User: How does an antibody grip a site crowded with charges of both signs? The target is an HTH crp-type domain-containing protein from Streptomycetaceae, and the site spans a helix and nearby loops where arginines mingle with acidic and a few nonpolar side chains.

Target sequence: MMLYSSTALWSILPDLDLPPATMRVLARLQSVQQPGGLIVESQVDMAGALGLSQVTVSRSMRTLRERNLVIGPRGAKRLHPLIAGYASSEDYERAAIEAVRRDDIPDITVPLYVQPPPRVGHAPPLSAVS

Starting antibody Fv: VH: EVQLVESGGGLVQPGGSLRLSCAASEFPISKYNISWVRQAPGKGLEWVSVINRRGEIYYADSVKGRFTISRDNSKNTLYLQMNSLRAEDTGVYYCARLLSIENNYWGQGTLVTVSS VL: DIQMTQSPSSLSASVGDRVTITCQASQDIYNFLNWYQQKPGKAPKLLIFDASKLATGVPSRFSASGSGTDFTFTISSLQPEDIATYYCHQAMENPSTFGQGTRLEIK

Co-folded model of the target and the binder:
Amino acid sequence: MMLYSSTALWSILPDLDLPPATMRVLARLQSVQQPGGLIVESQVDMAGALGLSQVTVSRSMRTLRERNLVIGPRGAKRLHPLIAGYASSEDYERAAIEAVRRDDIPDITVPLYVQPPPRVGHAPPLSAVS
Amino acid sequence: EVQLVESGGGLVQPGGSLRLSCAASEFPISKYNISWVRQAPGKGLEWVSVINRRGEIYYADSVKGRFTISRDNSKNTLYLQMNSLRAEDTGVYYCARLLSIENNYWGQGTLVTVSS
Amino acid sequence: DIQMTQSPSSLSASVGDRVTITCQASQDIYNFLNWYQQKPGKAPKLLIFDASKLATGVPSRFSASGSGTDFTFTISSLQPEDIATYYCHQAMENPSTFGQGTRLEIK
């Protein structure tokens, strides 16, 4: 199934400062996600697919959660709406607005982020600290 | 349970000032978008101001330059400083957490009367 | 700013009637529209969020639909406790504007 996603992950990737194994785990999540960023693959299966130890995958997932690149409860974990893939461009647009507007969707932590002056009415859902 | 409690309303003359407080319990105000909404007697709801979880502040045009929203995270309290008050500012002022999934929360409101 | 136009301004109906209230946004707000009920002397209560979803504890006689600019709120069978003023509210952008309200009375 073809998914729509923005270039937002690519825009922040240089500033995320992720360890190499964590970058590989993030790439795997992008490739196996269901619409809306839903992740159903187990860490054991992901470790096998990447040739990484389960400890390394677990550590990488903890980093992704600390940065809010992965959010939600453990039974329904998903990629942050800003970087997730969707069945349509309209679904992406709605989710991006929610990520800016809704209280219960945290900002992605981008350690090297320099926040631009806000446009009229809002700033992107990114921060250097979370 | 989540609660918001407004205080500081009262009678004030035109041109006067008043500071409203909104004390929050069971959630940190720094993590949520918290709004002031007012309602003149017999009239509809009017959004007044918001401070969002990122610290950005927005005002309705009718209050820009006269009202200042702020918060004190250590006291978990939101404030609305109202200066140069006019008769049309009369109403019940609510603080509200409006943009949560499937729930929002409103205080009981505090009455502000601007009259000679 | 996004303007919200609500119709009708007031409405009188009998218990058991189907009641419909509409709301128009001056620009596309997707499904970022809420419906509130406010009884005299009380704070507003959320009934509907995201244009069509019932808030927790809201009776199933309340429903809503719409997206984009045109939104509809319905009470399928009016009850005496539904006497209130109803507001639509756009959550798309700041200022987060309300419709002017619809005052509902029982005949």

Expert: Charged groups give up water when buried, so they generally need suitable partners in return. All structures and binding outcomes here come from computation, not laboratory measurement. HC and LC mark the binder's heavy and light chains, each numbered sequentially rather than by an antibody scheme.

User: LC Glu93, in CDR-L3, only grazes target Arg101. Where does LC p.Glu93Lys fall: stronger binder, weaker binder or no change?

Expert: Weaker binder, by prediction, so the starting design stays. The variant has no reliable pose from which to read contacts. Placing a positive charge near target Arg101 may cause repulsion.

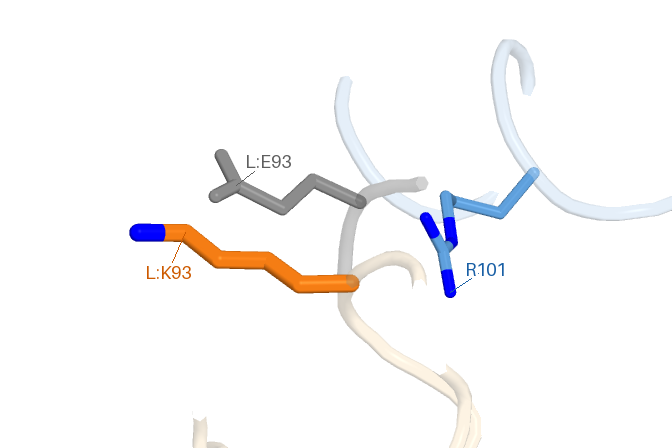
LC p.Glu93Lys beside target Arg101, with the old side chain gray, the new one orange and target residues blue. Only one of the repeated predictions is pictured each time, with dashes for its possible hydrogen bonds; the text follows the consensus of the predictions, so the two can differ.

User: In CDR-H2, HC Arg53 hydrogen-bonds to the backbone of target Ala99, Arg102 and Ile105, while HC Arg54 rests against target Val100 and bonds to its backbone. Both form salt bridges with target Asp107. Characterise the effect of HC p.Arg53Asn with HC p.Arg54Leu.

Expert: Unfavourable: predicted binding suffers, and the pair is dropped. No trustworthy pose emerges. Removing two positive partners of target Asp107 is a likely cause, though neither change can be blamed individually.

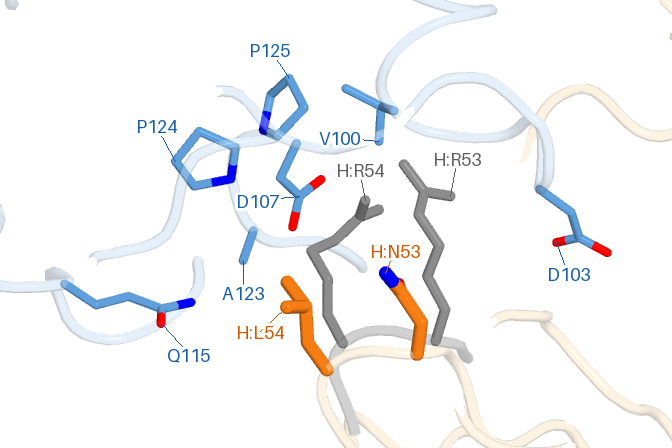
HC p.Arg53Asn and HC p.Arg54Leu, laid onto the earlier pose, near target Val100, Asp103 and Asp107.

User: HC p.Arg54Val alone replaces the arginine touching target Val100 and Asp107. Is this a stronger binder than the best design so far?

Expert: No, it is predicted to be weaker, and HC Arg54 stays. Its placement is uncertain, but a short, neutral valine presumably cannot replace arginine's reach, charge and hydrogen bonding.

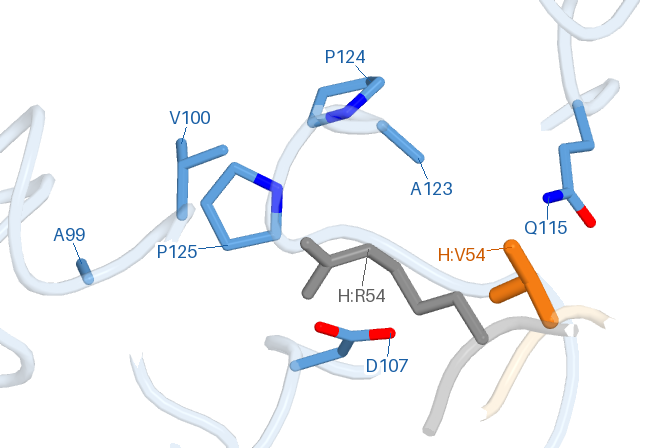
HC p.Arg54Val with target residues including Val100, Asp107 and Ala123.

User: HC Leu99, in CDR-H3, lies against target Arg101. How does HC p.Leu99Phe look for binding?

Expert: Promising: modelled binding improves, making this the best design so far. HC Phe99 still meets target Arg101, and its backbone now hydrogen-bonds to that of target Asp103. The ring cannot make that bond itself, so it may help by shifting how the loop sits.

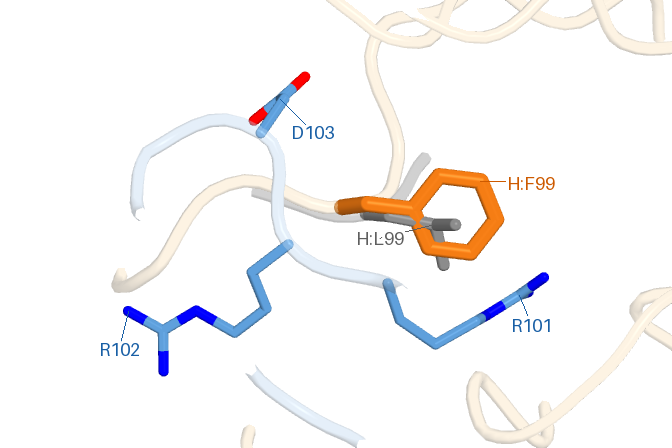
HC p.Leu99Phe with target Arg101, Arg102 and Asp103.

User: LC Phe32, in CDR-L1, nestles against Arg94, Ile97 and Glu98 on the target helix. Does LC p.Phe32Val hurt binding?

Expert: Yes, it hurts predicted binding badly and is not kept. No dependable pose is found. A flat ring can cover isoleucine and the hydrocarbon stems of charged side chains together, and valine is probably too small to do so.

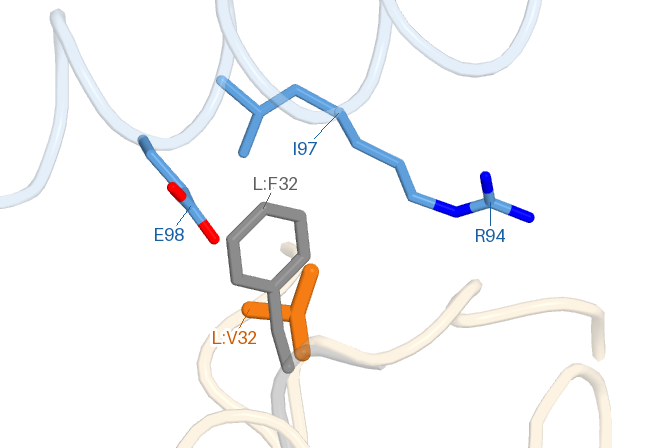
LC p.Phe32Val with target Arg94, Ile97 and Glu98.

User: LC Ser96, in CDR-L3, just brushes target Arg101. Is LC p.Ser96Trp stronger, weaker or unchanged as a binder?

Expert: Much weaker in the prediction, so serine stays. Without a credible pose the reason is a guess, but the bulky indole may crowd target Arg101, which hydrogen-bonds to LC Ala91, Met92 and Asn94 in the starting design.

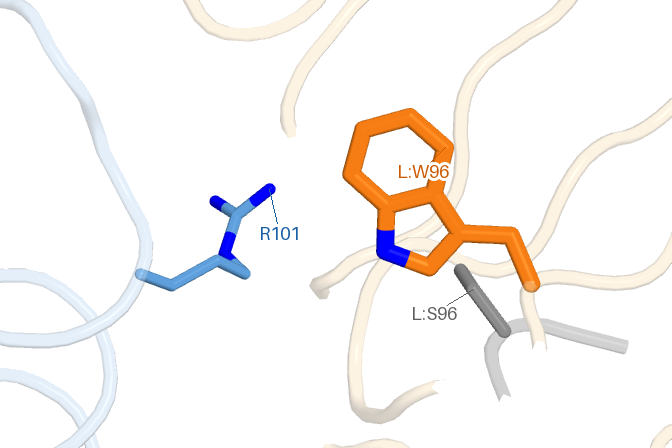
LC p.Ser96Trp beside target Arg101.

User: HC Tyr32, in CDR-H1, leans on target Asp103. HC Phe99 touches target Arg101 and bonds to the Asp103 backbone. What is the effect of HC p.Tyr32Arg with HC p.Phe99Ser?

Expert: Favourable: computed binding improves, and both carry forward. HC Arg32 keeps contact with target Asp103 and adds a hydrogen bond to its backbone. HC Ser99 retains its own backbone bond, which therefore needs no ring, and now touches target Arg102.

Nearby, HC Arg97 gains a salt bridge with target Asp103, and HC Ser100 a hydrogen bond to target Asp104. HC Glu56 loses target Ala123, and HC Ile101 no longer packs against target Asp104. Better polar pairing with the acidic loop seems to outweigh these losses, but the credit cannot be divided between the changes.

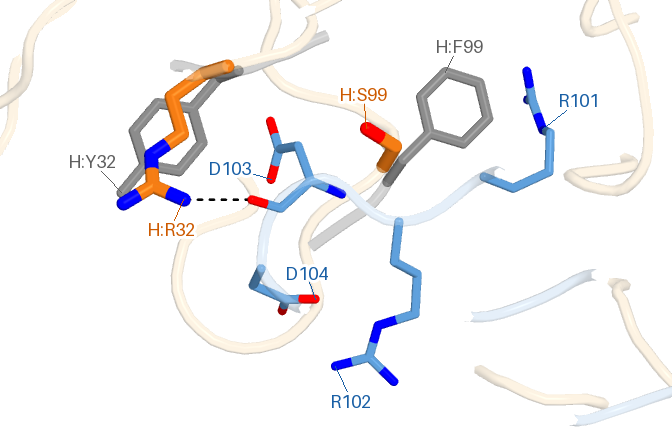
HC p.Tyr32Arg and HC p.Phe99Ser with target Arg101, Arg102, Asp103 and Asp104.

User: HC Arg32 now touches target Asp103 and bonds to its backbone. Does HC p.Arg32Asn give a stronger binder than the best design so far?

Expert: No, a far weaker one by prediction, so arginine remains. HC Asn32 touches target Asp103 without the hydrogen bond. The bonds from HC Ser100 to target Asp104 and from LC Met92 to target Arg101 also disappear, although LC Tyr30 gains packing against target Glu93. Arginine's length and charge probably suit this acidic loop better.

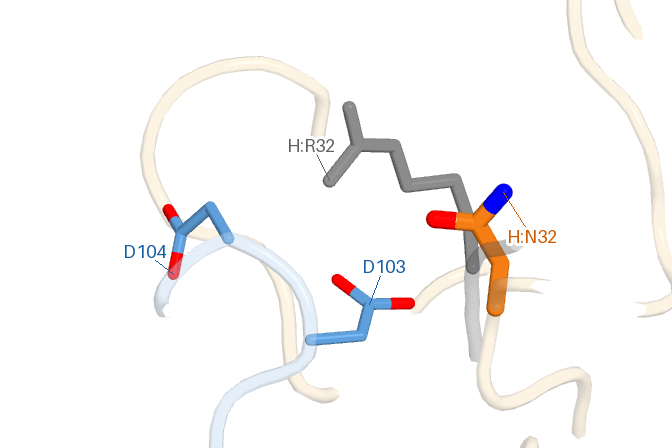
HC p.Arg32Asn with target Asp103 and Asp104.

User: Back to LC Phe32, against target Arg94, Ile97 and Glu98. How does LC p.Phe32Tyr look?

Expert: Poor: predicted binding deteriorates sharply, and phenylalanine stays. The variant cannot be placed with confidence. Tyrosine adds only a hydroxyl, which may lack room or a bonding partner here. Together with the valine result, this suggests a close fit around the unsubstituted ring.

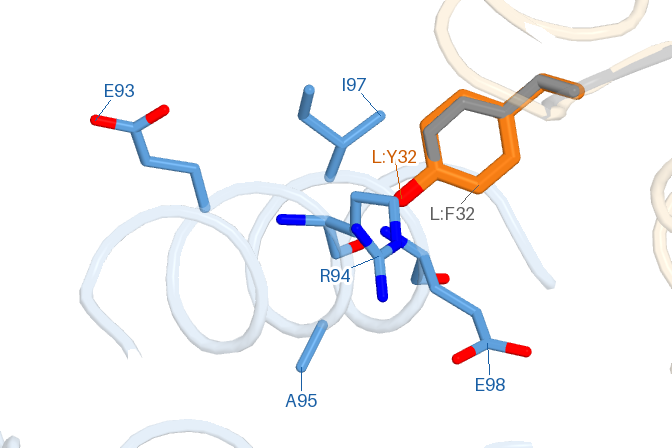
LC p.Phe32Tyr, laid onto the earlier pose, near target Arg94, Ile97 and Glu98.

User: Its neighbour LC Asn31 makes only glancing contact with target Arg94. Does LC p.Asn31Asp hurt binding?

Expert: No, it is predicted to help, and this becomes the best design so far. LC Asp31 settles against target Arg94 and forms a salt bridge, while LC Tyr30 loses its packing on that arginine. Across the interface, HC Arg54 gains contact with target Ala123 and a bond to the Pro124 backbone, and HC Glu56 regains its bond to the target Ala123 backbone. The likeliest reason is the complementary charge, added with almost no change in size.

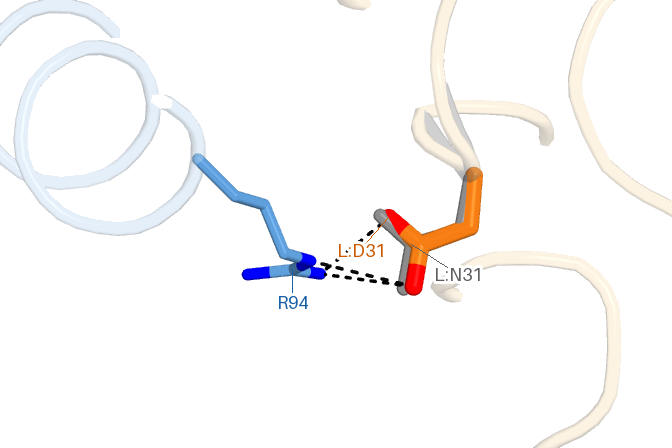
LC p.Asn31Asp beside target Arg94, with the old binder laid onto the new pose.

User: In CDR-H2, HC Asn52 has no consistent target contact, while HC Glu56 touches target Ala123 and bonds to its backbone. Sort HC p.Asn52Tyr with HC p.Glu56Asn: stronger, weaker or no change?

Expert: Weaker, as modelled, and neither is adopted. HC Tyr52 presses against target Arg101 and hydrogen-bonds to it, and HC Asn56 bonds to the backbone of target Gly121 instead of Ala123. These contacts do not explain the decline, and this design alone cannot say which change is responsible.

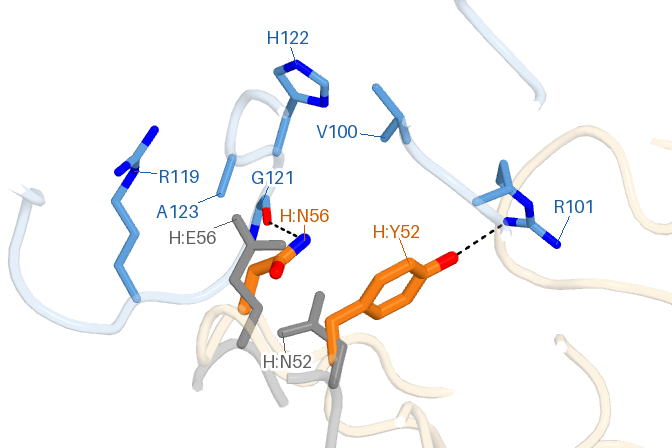
HC p.Asn52Tyr and HC p.Glu56Asn near target Arg101, Gly121 and Ala123.

User: Characterise HC p.Glu56Asn by itself, replacing the glutamate that contacts target Ala123.

Expert: Neutral: predicted binding is about the same, and glutamate stays. HC Asn56 makes no lasting contact, and HC Arg54 loses its contacts with target Ala123 and Pro124. That stretch of the target therefore seems to contribute little, which casts suspicion on the tyrosine in the paired design.

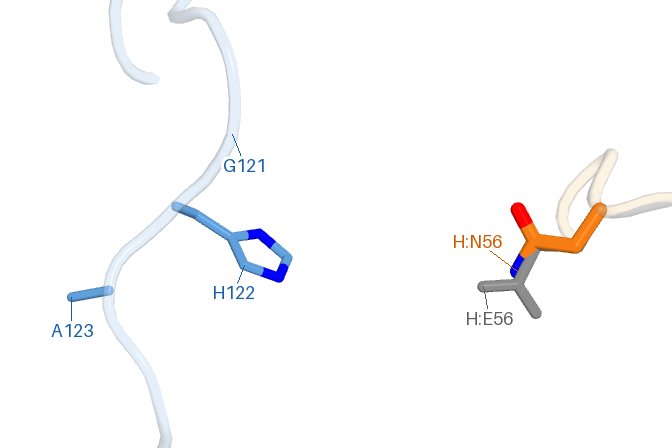
HC p.Glu56Asn with target Gly121, His122 and Ala123.

User: LC Ala91, in CDR-L3, hydrogen-bonds through its backbone to target Arg101. Is LC p.Ala91Ser stronger than the best design so far?

Expert: No, roughly equivalent in the prediction, so alanine is retained. LC Ser91 makes the same bond. Because the main chain supplies it, either small side chain apparently serves.

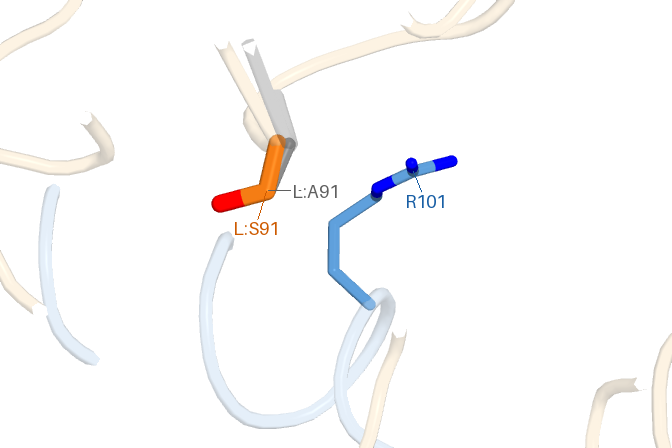
LC p.Ala91Ser beside target Arg101.

User: HC Pro28, in CDR-H1, has no persistent contact with the target. How does HC p.Pro28Thr look?

Expert: Unremarkable, with computed binding essentially unchanged, and proline stays. HC Thr28 finds no target partner either, probably because it lies too far from the interface.

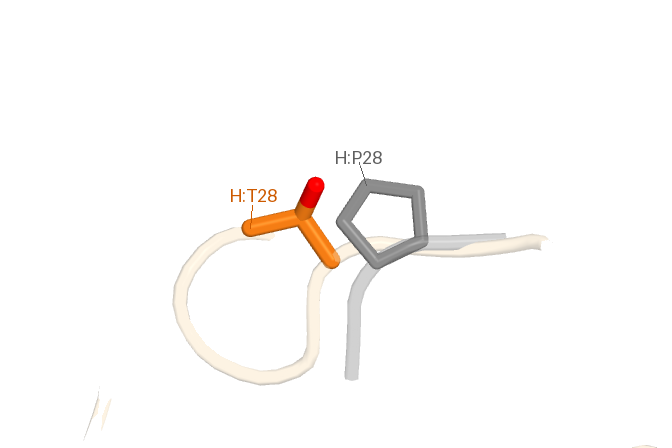
HC p.Pro28Thr, with no target residue close enough to be drawn.

User: LC Asp31 rests against target Arg94 in a salt bridge. Does LC p.Asp31Phe hurt binding?

Expert: Yes, expected binding falls steeply, so aspartate stays. There is no convincing pose to inspect. Phenylalanine cannot form the salt bridge, and its bulk may fit poorly where the smaller, polar asparagine and aspartate are accommodated.

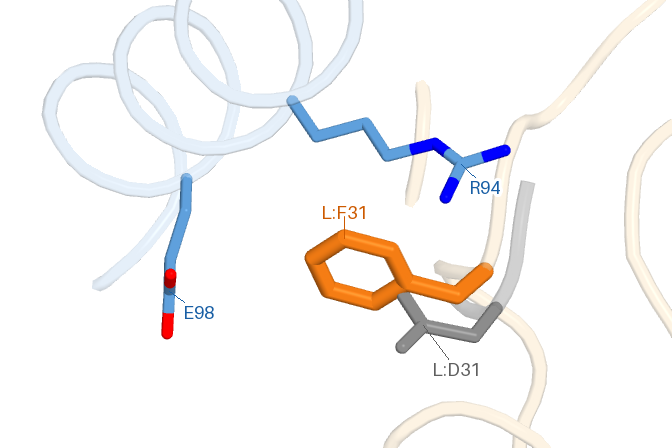
LC p.Asp31Phe with target Arg94 and Glu98.

User: HC p.Asn52Tyr on its own replaces an asparagine with no regular target partner. Stronger binder, weaker binder or no change?

Expert: Weaker binder, by prediction, and it is not kept. HC Tyr52 again touches and hydrogen-bonds to target Arg101, while HC Arg54 gains contact with target Pro125 and LC Tyr30 with target Arg94. The tyrosine thus probably accounts for the earlier pair's decline. The added contacts do not say why, though the ring might disturb how target Arg101 sits among its other partners.

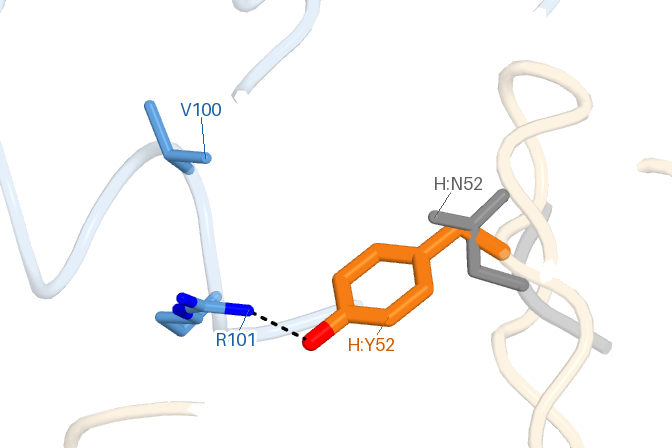
HC p.Asn52Tyr with target Val100 and Arg101.

User: Which design is best overall?

Expert: The one carrying HC p.Tyr32Arg, HC p.Leu99Ser (reached by way of phenylalanine) and LC p.Asn31Asp. Its predicted binding is far better than that of the starting design, with moderate confidence in the modelled interface.

Its sequence: VH: EVQLVESGGGLVQPGGSLRLSCAASEFPISKRNISWVRQAPGKGLEWVSVINRRGEIYYADSVKGRFTISRDNSKNTLYLQMNSLRAEDTGVYYCARLSSIENNYWGQGTLVTVSS VL: DIQMTQSPSSLSASVGDRVTITCQASQDIYDFLNWYQQKPGKAPKLLIFDASKLATGVPSRFSASGSGTDFTFTISSLQPEDIATYYCHQAMENPSTFGQGTRLEIK

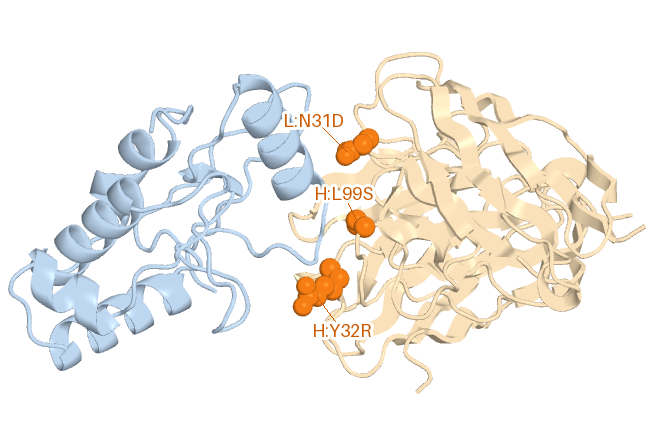
The whole final complex, with the target pale blue, the binder pale orange and the side chains that differ from the start as orange spheres.

User: What does this target want from a binder?

Expert: The predictions favour charge matched patch by patch. The target's acidic loop takes arginines: HC Arg32 and Arg97 at target Asp103, and HC Arg53 and Arg54 at target Asp107. HC Asn33, Ser99 and Ser100 add hydrogen bonds, and a small side chain suffices at HC position 99, at least alongside HC Arg32. On the target helix, they favour a small acid at LC position 31 facing target Arg94, and phenylalanine at LC position 32 across target Arg94, Ile97 and Glu98. Target Arg101 is held by HC Asn33, LC Asn94 and the backbone of LC Ala91 and Met92.

They disfavour shorter, neutral replacements for HC Arg32 or Arg54, valine or tyrosine for LC Phe32, and phenylalanine for LC Asp31. Around target Arg101, they argue against lysine at LC position 93 and large aromatics at LC position 96 or HC position 52, even where a ring adds contacts. HC positions 28 and 56 and LC position 91 tolerate the changes tried, with no predicted gain.